# Fitting a minibinder to an Acetobacteraceae protein

The starting design is a helical minibinder of 63 residues with no reliable docked position. Its target is a large polyvalent protein associated domain-containing protein from Acetobacteraceae, possibly just one domain of it.

Target: MKTHYLSPAETAKLIRARLKKAFPRTKFSVRSDSYSGGGSVRIKWTDGPAETLVESIVESYAGGRFDGSIDMKISVRHWLLPDGTVRIASNPGTQGSMGYIPAEREWMPDPDCKLVSFGADFIFTNRIISPAFAEKLIARLSRKGLPADTLQIHDYGDNTASIVARQGVNFDDARYWERQANVECGRFMVAGA

Starting binder: QAEDLDQRLAQALVSRTSNGEKVTPKSIIKAILELGKKNGYDDEEIKDELELFKDFKEYFPDD

Computed backbone of the complex, before any changes:
């Protein structure tokens, strides 16, 4: 069976279709970049679904993986199903490494799927939160009994905000609670899936 | 340390979206109730999760 190559732009088109089906009310910016020896796709949105949930959908379209046992990037192949979902077909890294799948045999999960090589090595996600979304996150921290009164919303304009420590809070406490707010931000996104 | 209901919900829904399933407010509410019952969360924890979901339901496709 021949491997079908998909450019970073073709990969981005598949990702856009999958995200539109999964989260039709969220506006995603899906941009590809092609360069010598590879490519990437960058996905950006404001508020909306959890970054980890979006990652769980889109990271399957990455054509490369890092094999830490040999400290190098390797190319992986996928089965592209008719519905646009993907399954890993091979991961030819070092035997015994995490996620190793020998390339000697490839099983087709569906007779209508294609063996593909995605030209985008890396898929990057970036969720931006609005001031209103940040207010909801602080309210959730308060309900969980966390000291949300040590936090404030920094409004950057352009519907972009972050949660930061209030002035006068102990420095170590401030760093800890900012970290917890970021963790909770991720959980709201995932719970919302 | 016990997993938060948010984490269990996330895990349960990730495979659904990965498989191309539509994740709607009704399906999320059902998942919260099912996971809460299955894993022994008390009614207050389940109610808290449902109340918090109200603030984010607009980001998901219609039922």
């Amino acid at each position: 069976m021949k491997t079908h190559y998909l450019s970073p732009a073709e990969t981005a088109k598949l990702i856009r279709a999958r995200l539109k089906k999964a989260f039709p009310r969220t506006k995603f910016s899906v941009r590809s970049d092609s360069y010598s020896g590879g490519g990437s796709v960058r996905i950006k949105w404001t508020d909306g679904p959890a970054e980890t949930l979006v990652e769980s959908i889109v990271e399957s379209y990455a054509g490369g993986r890092f094999d830490g046992s040999i400290d190098m990037k390797i190319s992986v192949r996928h089965w592209l199903l008719p519905d646009g979902t993907v399954r890993i077909a091979s991961n030819p890294g070092t035997q015994g490494s995490m996620g190793y799948i020998p390339a000697e045999r490839e099983w087709m999960p569906d007779p209508d799927c294609k063996l593909v090589s995605f030209g985008a090595d890396f898929i990057f996600t970036n969720r931006i939160i609005s001031p209103a979304f940040a207010e909801k996150l602080i309210a959730r921290l308060s309900r969980k009994g966390l000291p949300a009164d040590t936090l404030q919303i920094h409004d950057y304009g352009d519907n972009t905000a972050s949660i930061v420590a209030r002035q006068g809070v102990n420095f170590d406490d401030a760093r800890y609670w900012e970290r917890q707010a970021n963790v909770e931000c991720g959980r709201f996104m995932v719970a919302g899936a | 340390q016990a997993e938060d209901l948010d984490q269990r919900l996330a895990q349960a829904l990730v495979s659904r979206t990965s498989n191309g399933e539509k994740v709607t407010p009704k399906s999320i509410i059902k998942a919260i109730l099912e996971l809460g019952k299955k894993n022994g969360y008390d009614d207050e924890e389940i109610k808290d999760e449902l109340e918090l979901f109200k603030d984010f339901k607009e980001y998901f496709p219609d039922d």

Structures and binding changes here all come from a model's assessment of each interface, not from experiments. Each mutant is built on and compared with the parent, the best design so far. Edited residues are always the binder's.

## The first and third helices

Would L52E/F56Q hurt the binder's grip? Leu52 and Phe56, in the third helix, have no dependable contacts yet. No, predicted binding improves greatly, and this mutant becomes the parent. Glu52 forms salt bridges with target Arg140 and Arg143, while Gln56 rests against target Met189. Polar side chains plausibly suit this charged region, though the edits share the credit.

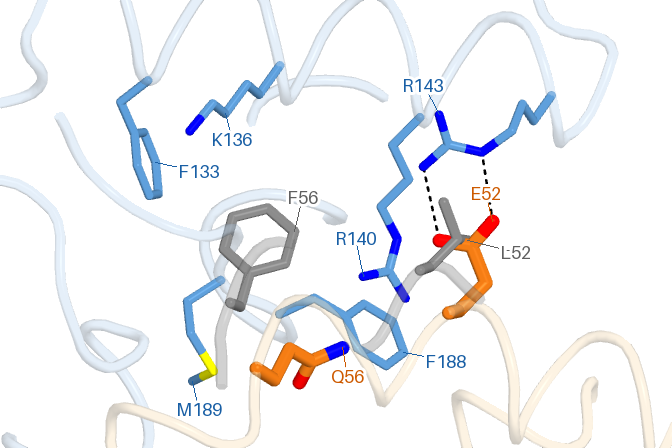
L52E/F56Q near target Arg140, Arg143 and Met189, with old side chains gray, new ones orange and target residues blue. These views use one predicted model apiece and draw its polar contacts as dashes; some don't hold up in repeat predictions, and the text doesn't count them.

Does Q7D/T17L make the association less stable? In the first helix, Gln7 touches target Arg187, while Thr17 meets target Ile57 and makes a backbone hydrogen bond to target Arg18. No, the modelled association is more stable, and both edits carry forward. Asp7 pairs with Arg187, and Leu17 keeps the old contacts while reaching target Leu53. Charge pairing and extra hydrophobic burial could each help.

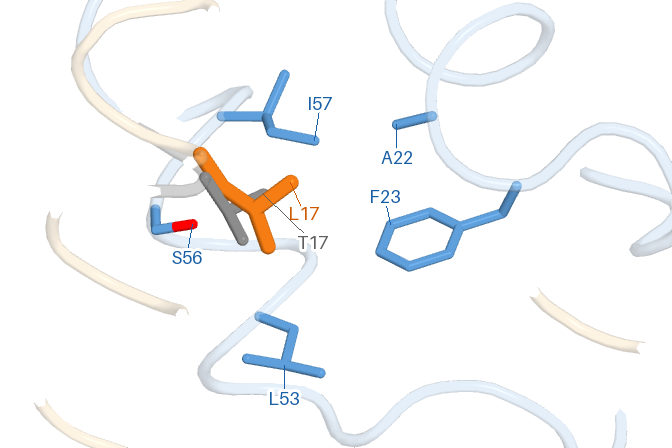
T17L beside target Leu53 and Ile57.

## The tail and nearby helical positions

How is binding affected by E58Y/F60H? Glu58 and the tail's Phe60 make backbone hydrogen bonds to target Arg25, and Phe60 also lies against target Phe23 and Val190. Predicted binding suffers badly. The mutant has no reliable placement, perhaps because histidine is too polar for that greasy patch or because an acid near Arg25 is gone.

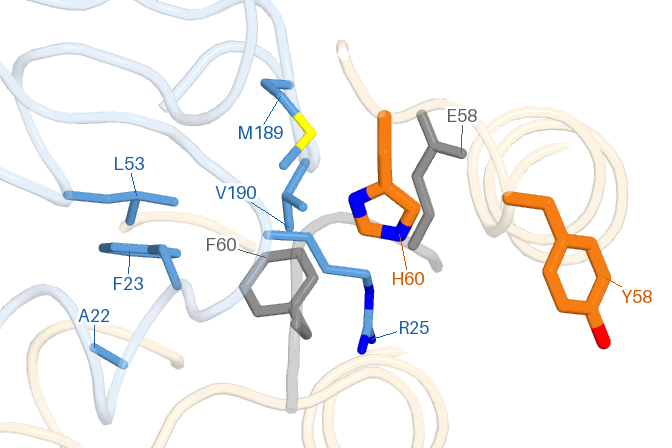
E58Y/F60H overlaid on the parent's pose, near target Phe23, Arg25 and Val190.

If we swap in V14D/E58L, does the binder hold on any differently? Val14 leans on target Ser56, and Glu58 bonds to Arg25 through the backbone. Yes, it is predicted to lose much of its hold. Docking becomes uncertain. Burying an aspartate could be costly, and Glu58's charge may matter too.

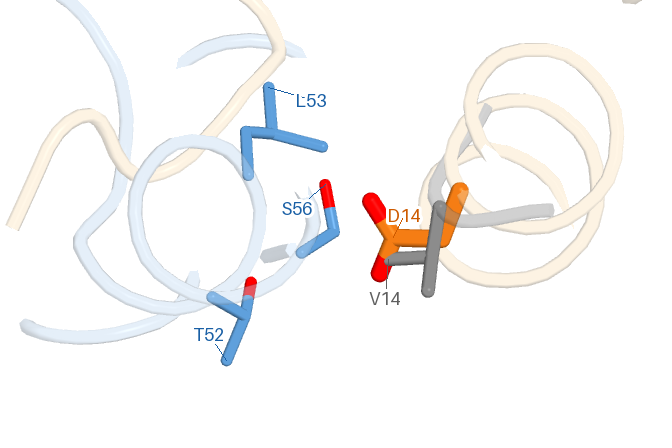
V14D overlaid on the parent's pose, beside target Leu53 and Ser56.

Would K57Q/P61F weaken the grip? Lys57 only grazes target Arg25, while Pro61 nestles against target Pro24. Yes, computed binding falls sharply. No clear pose emerges, possibly because proline's rigid ring helps shape the tail.

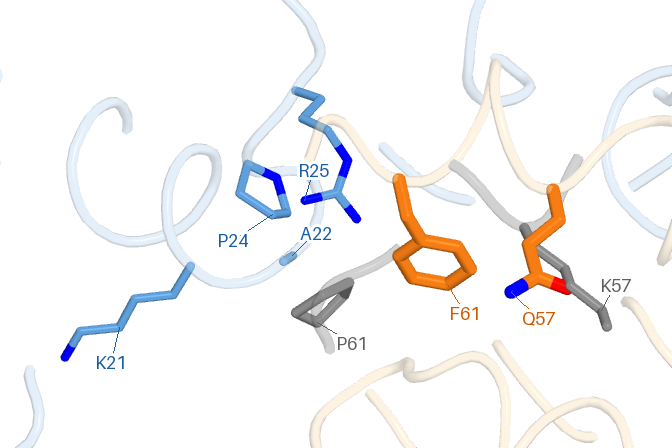
K57Q/P61F overlaid on the parent's pose, near target Pro24 and Arg25.

Does L17I/Y59W destabilize the complex? Leu17 sits on target Leu53 and Ile57, and Tyr59 on target Gly48 and Met189. Yes, the complex is predicted to be less stable. Ile17 keeps the same partners, but Trp59 trades Met189 for target Pro49 and Phe133, and binder Ser18 leaves target Ser56. The larger ring may fit less comfortably.

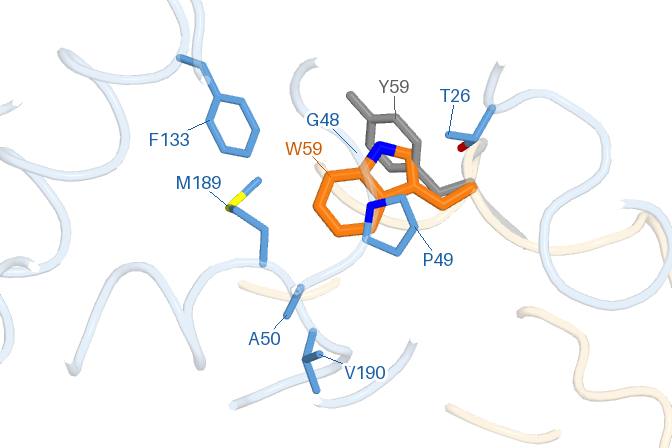
Y59W among target Gly48, Pro49, Phe133 and Met189.

## Around the target's Arg187 to Val190 stretch

What does L13F/K57L do to binding? Leu13 contacts target Val190, and Lys57 skims Arg25. It lowers the predicted strength. Leu57 finds no lasting partner, while Phe13 and binder Ala10 and Phe53 now meet target Phe188. Binder Phe60 leaves Val190, and Gln56 loses a hydrogen bond to that residue's backbone, so the added bulk may disturb its neighbors.

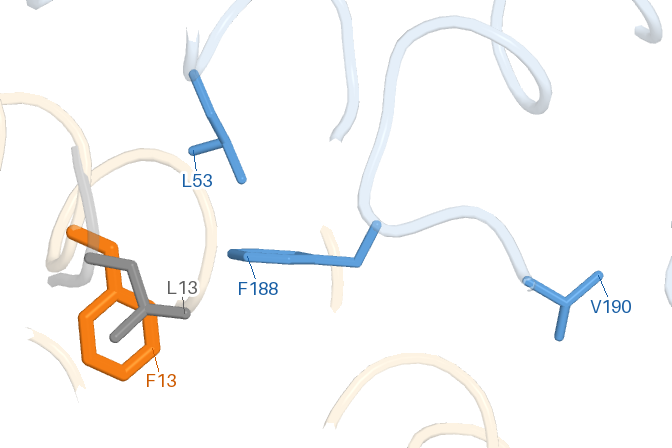
L13F beside target Phe188 and Val190.

With D7V/F60Q swapped in, does the hold change? Asp7 pairs with target Arg187, and Phe60 covers target Phe23 and Val190. Yes, the modelled hold is far weaker. The binder has no settled position. Valine cannot form a salt bridge and glutamine is a poor substitute for a hydrophobic ring, so either could be responsible.

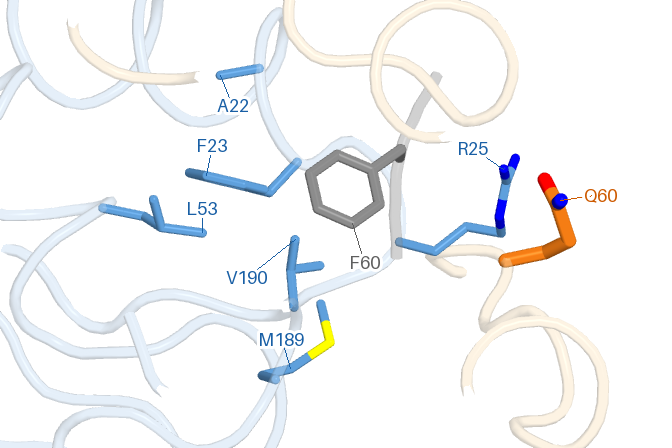
F60Q overlaid on the parent's pose, near target Phe23 and Val190.

## The basic patch and the tail

Would D6E/P61S hurt binding? Asp6 forms salt bridges with target Arg140 and Lys144, and Pro61 meets target Pro24. Yes, the prediction is much weaker binding. Glu6 preserves the salt bridges, but Ser61 only brushes target Lys21 and Ala22, and Phe60 loses its backbone bond to Arg25. A floppier tail is the likelier cause.

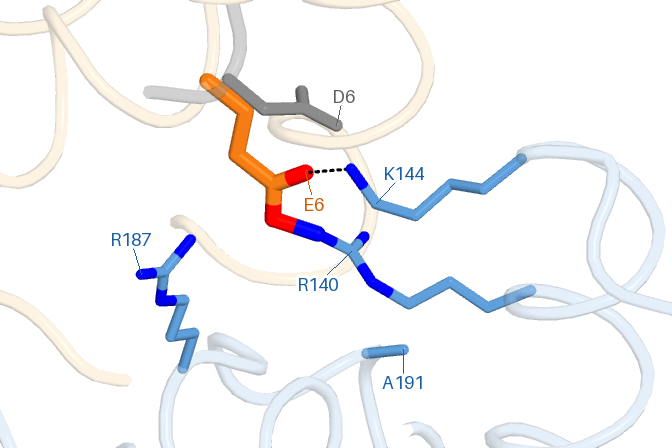
D6E near target Arg140 and Lys144.

Does Q56S/K57D make the association less stable? Gln56 lies along target Met189 and Val190 and hydrogen bonds to the latter's backbone, while Lys57 hardly reaches Arg25. Yes, computed stability drops steeply. The pose is no longer dependable. Serine may be too short to replace glutamine, though the neighboring charge reversal could also matter.

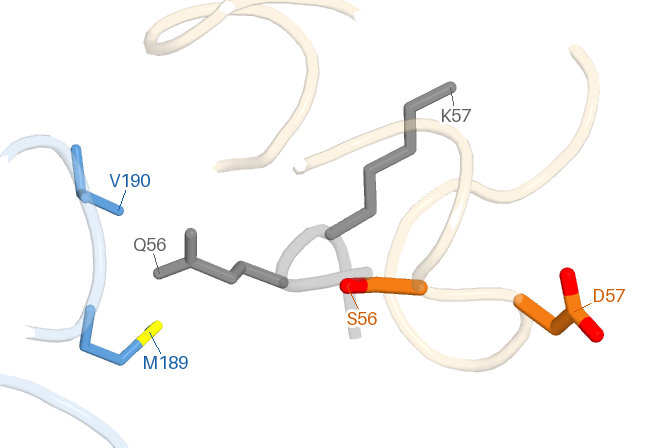
Q56S/K57D overlaid on the parent's pose, near target Met189 and Val190.

How does binding respond to L17R/E52Y? Leu17 rests on target Leu53 and Ile57, and Glu52 pairs with target Arg140 and Arg143. Very poorly, the model predicts. It finds no convincing placement. Arginine brings charge to a hydrophobic spot, and tyrosine may be too bulky between the target's arginines.

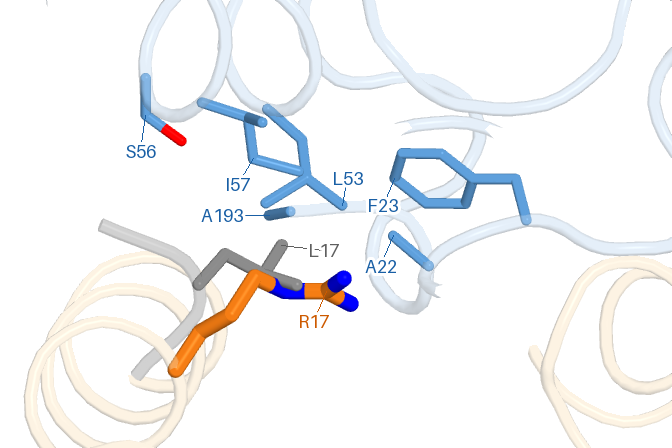
L17R near target Leu53 and Ile57.

If we swap in D6L/F60V, is the hold any different? Asp6 engages target Arg140 and Lys144, while Phe60 spans target Phe23 and Val190. Yes, the expected hold is much poorer. The binder fails to dock consistently. Leucine gives up the charge pairing, and valine, although hydrophobic, probably fills too little of the ring's space.

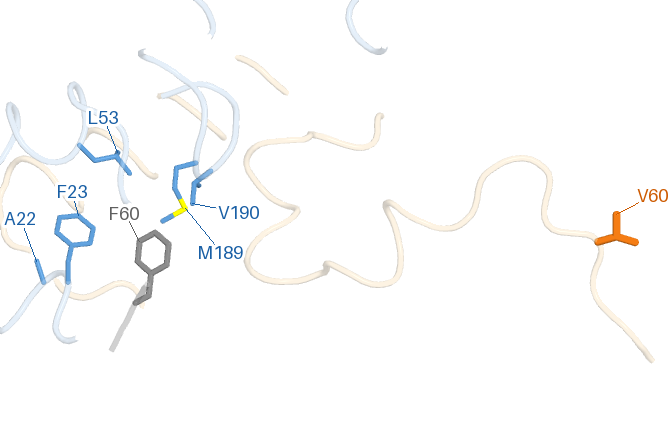
F60V overlaid on the parent's pose, near target Phe23 and Val190.

## The middle of the first helix

Would A10L/L13F loosen the grip? Ala10 just brushes target Ala191, and Leu13 touches target Val190. Yes, predicted binding weakens. Leu10 reaches target Thr52, Leu53 and Arg187, Phe13 moves to target Met189, and binder Ser18 exchanges packing for a backbone hydrogen bond at target Ser56. These contacts don't explain the loss, but both mutants with Phe13 do worse, hinting at crowding.

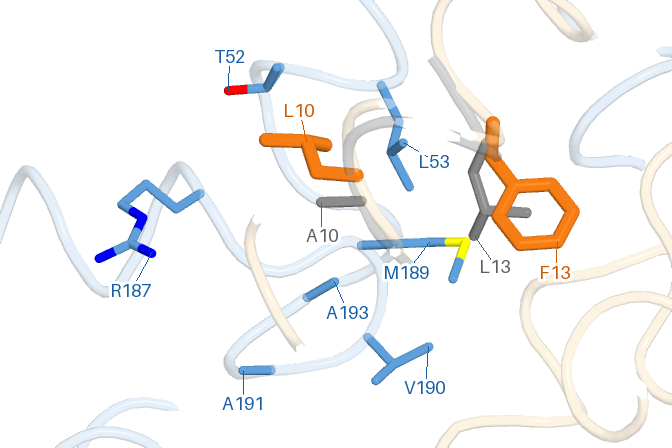
A10L/L13F among target Thr52, Leu53, Arg187 and Met189.

## The end of the third helix

Does E49Q/Y59F destabilize the association? Glu49 has no regular target partner, while Tyr59 lies against target Gly48 and Met189. Yes, modelled stability falls a long way. Gln49 remains unengaged, but the binder shifts and Phe59 lands on target Ala132, Phe133 and Lys136. Glu58 loses its bond to target Arg25, and Phe60 leaves target Phe23. Tyrosine's hydroxyl may help position the ring.

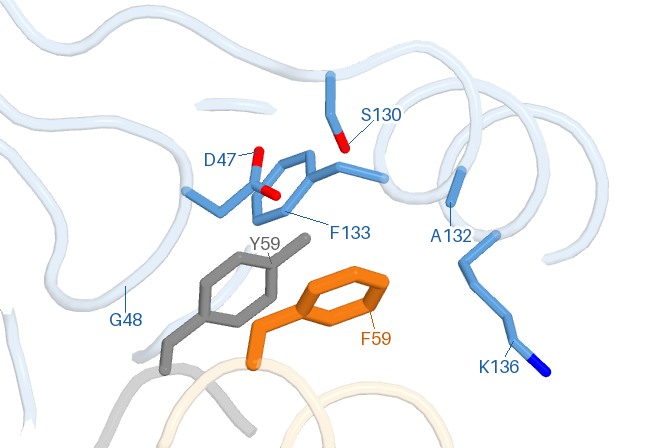
Y59F with the parent overlaid on the new pose, near target Gly48, Ala132, Phe133 and Lys136.

How is binding affected by K57I/Y59Q? Lys57 lightly touches target Arg25, and Tyr59 sits by Gly48 and Met189. Predicted binding is far worse. Ile57 makes no lasting contact, Gln59 turns to target Val190 and Gly192, and binder Phe60 and Asp62 lose their bonds to Arg25. Polarity without the ring seems insufficient to seat the tail.

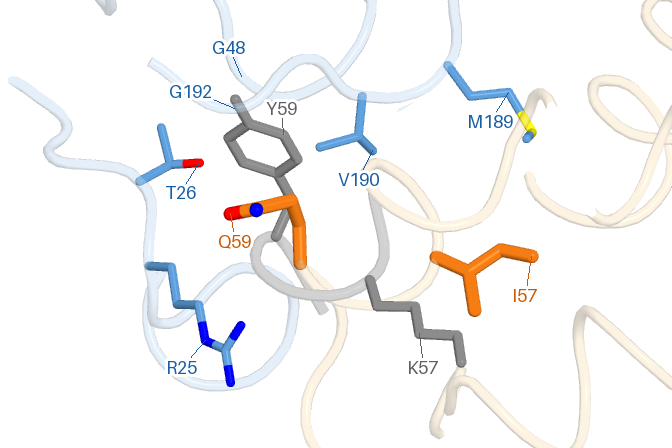
K57I/Y59Q near target Arg25, Gly48, Val190 and Gly192.

Does swapping in Y59F/D62E change the hold? Tyr59 meets target Gly48 and Met189, and Asp62 forms a salt bridge with target Arg25. Yes, the computed hold is much weaker. Glu62 scarcely reaches Arg25, Gln56 leaves target Val190, and the binder shifts, again bringing Phe59 to target Ala132, Phe133 and Lys136. The same drift with a different companion edit points toward the missing hydroxyl.

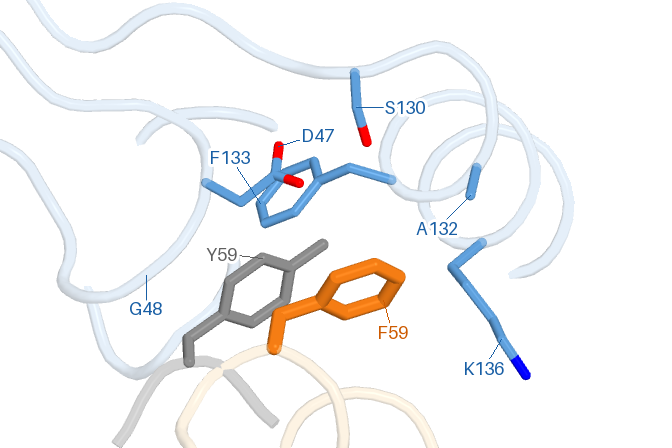
Y59F with the parent overlaid on the new pose, near target Asp47, Ala132, Phe133 and Lys136.

## Facing target Ser56 and Arg140

Would V14A/E52Q hurt the grip? Val14 touches target Ser56, and Glu52 pairs with target Arg140 and Arg143. No, predicted binding improves, and both edits are kept. Ala14 and binder Ser18 gain backbone hydrogen bonds with Ser56, and Gln52 hydrogen bonds to Arg140. Tyr59 picks up target Pro49, though Phe60 leaves Val190. Alanine may let the helix settle closer, and position 52 apparently can do without a charge.

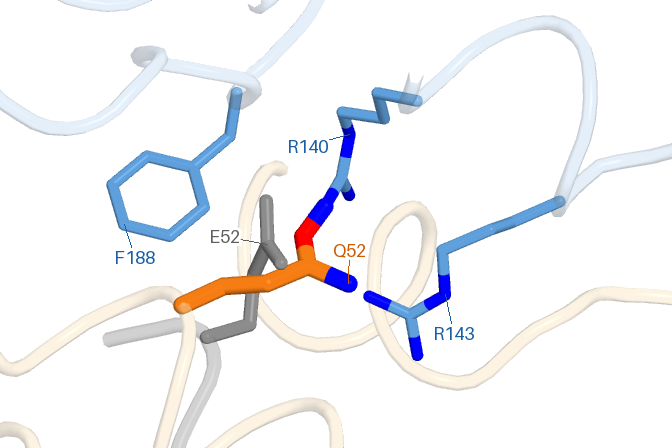
E52Q beside target Arg140 and Arg143.

## What the target wants

That mutant is the best design overall, with a confidently modelled interface and far better predicted binding than the start. It carries Q7D/V14A/T17L/L52Q/F56Q.

Final binder: QAEDLDDRLAQALASRLSNGEKVTPKSIIKAILELGKKNGYDDEEIKDELEQFKDQKEYFPDD

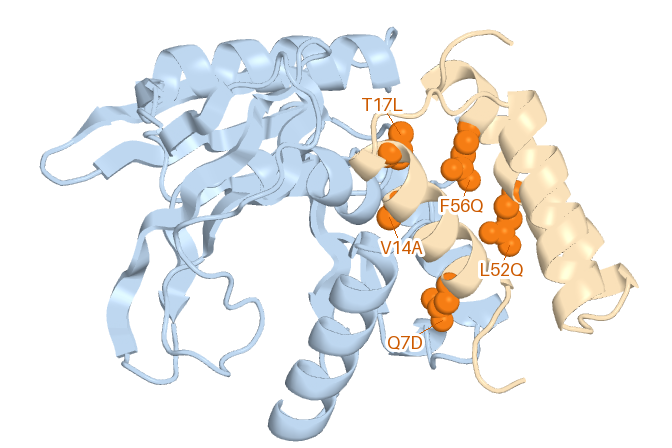
The final complex, with the target pale blue, the binder pale orange and side chains that differ from the start as orange spheres.

Because edits came in pairs, each position's preference is an inference. The predictions favor acids facing the target's basic residues: binder Asp4 at Lys144, Asp6 at Arg140, Asp7 at Arg187, Asp48 at Arg143 and Asp62 at Arg25. Mid-sized polar side chains suit binder positions 52 and 56, with glutamine serving at both.

Along the first helix, the predictions favor modest hydrophobic residues: binder Leu9, Ala10 and Leu13 against target Phe188, a small Ala14 by target Ser56, and Leu17 on target Leu53 and Ile57. Extra bulk at 10 or 13 and charge at 14 or 17 are best avoided.

The binder's far end looks especially intolerant of change. Glu58 and Phe60 make backbone bonds to target Arg25, Tyr59 lies on target Gly48 and Pro49, Phe60 covers target Phe23 and Leu53, and Pro61 meets target Pro24. Every mutant altering positions 57 through 62 is predicted to bind worse, so the predictions favor leaving that stretch intact, including the tyrosine's hydroxyl, the phenylalanine's ring and the proline's rigidity.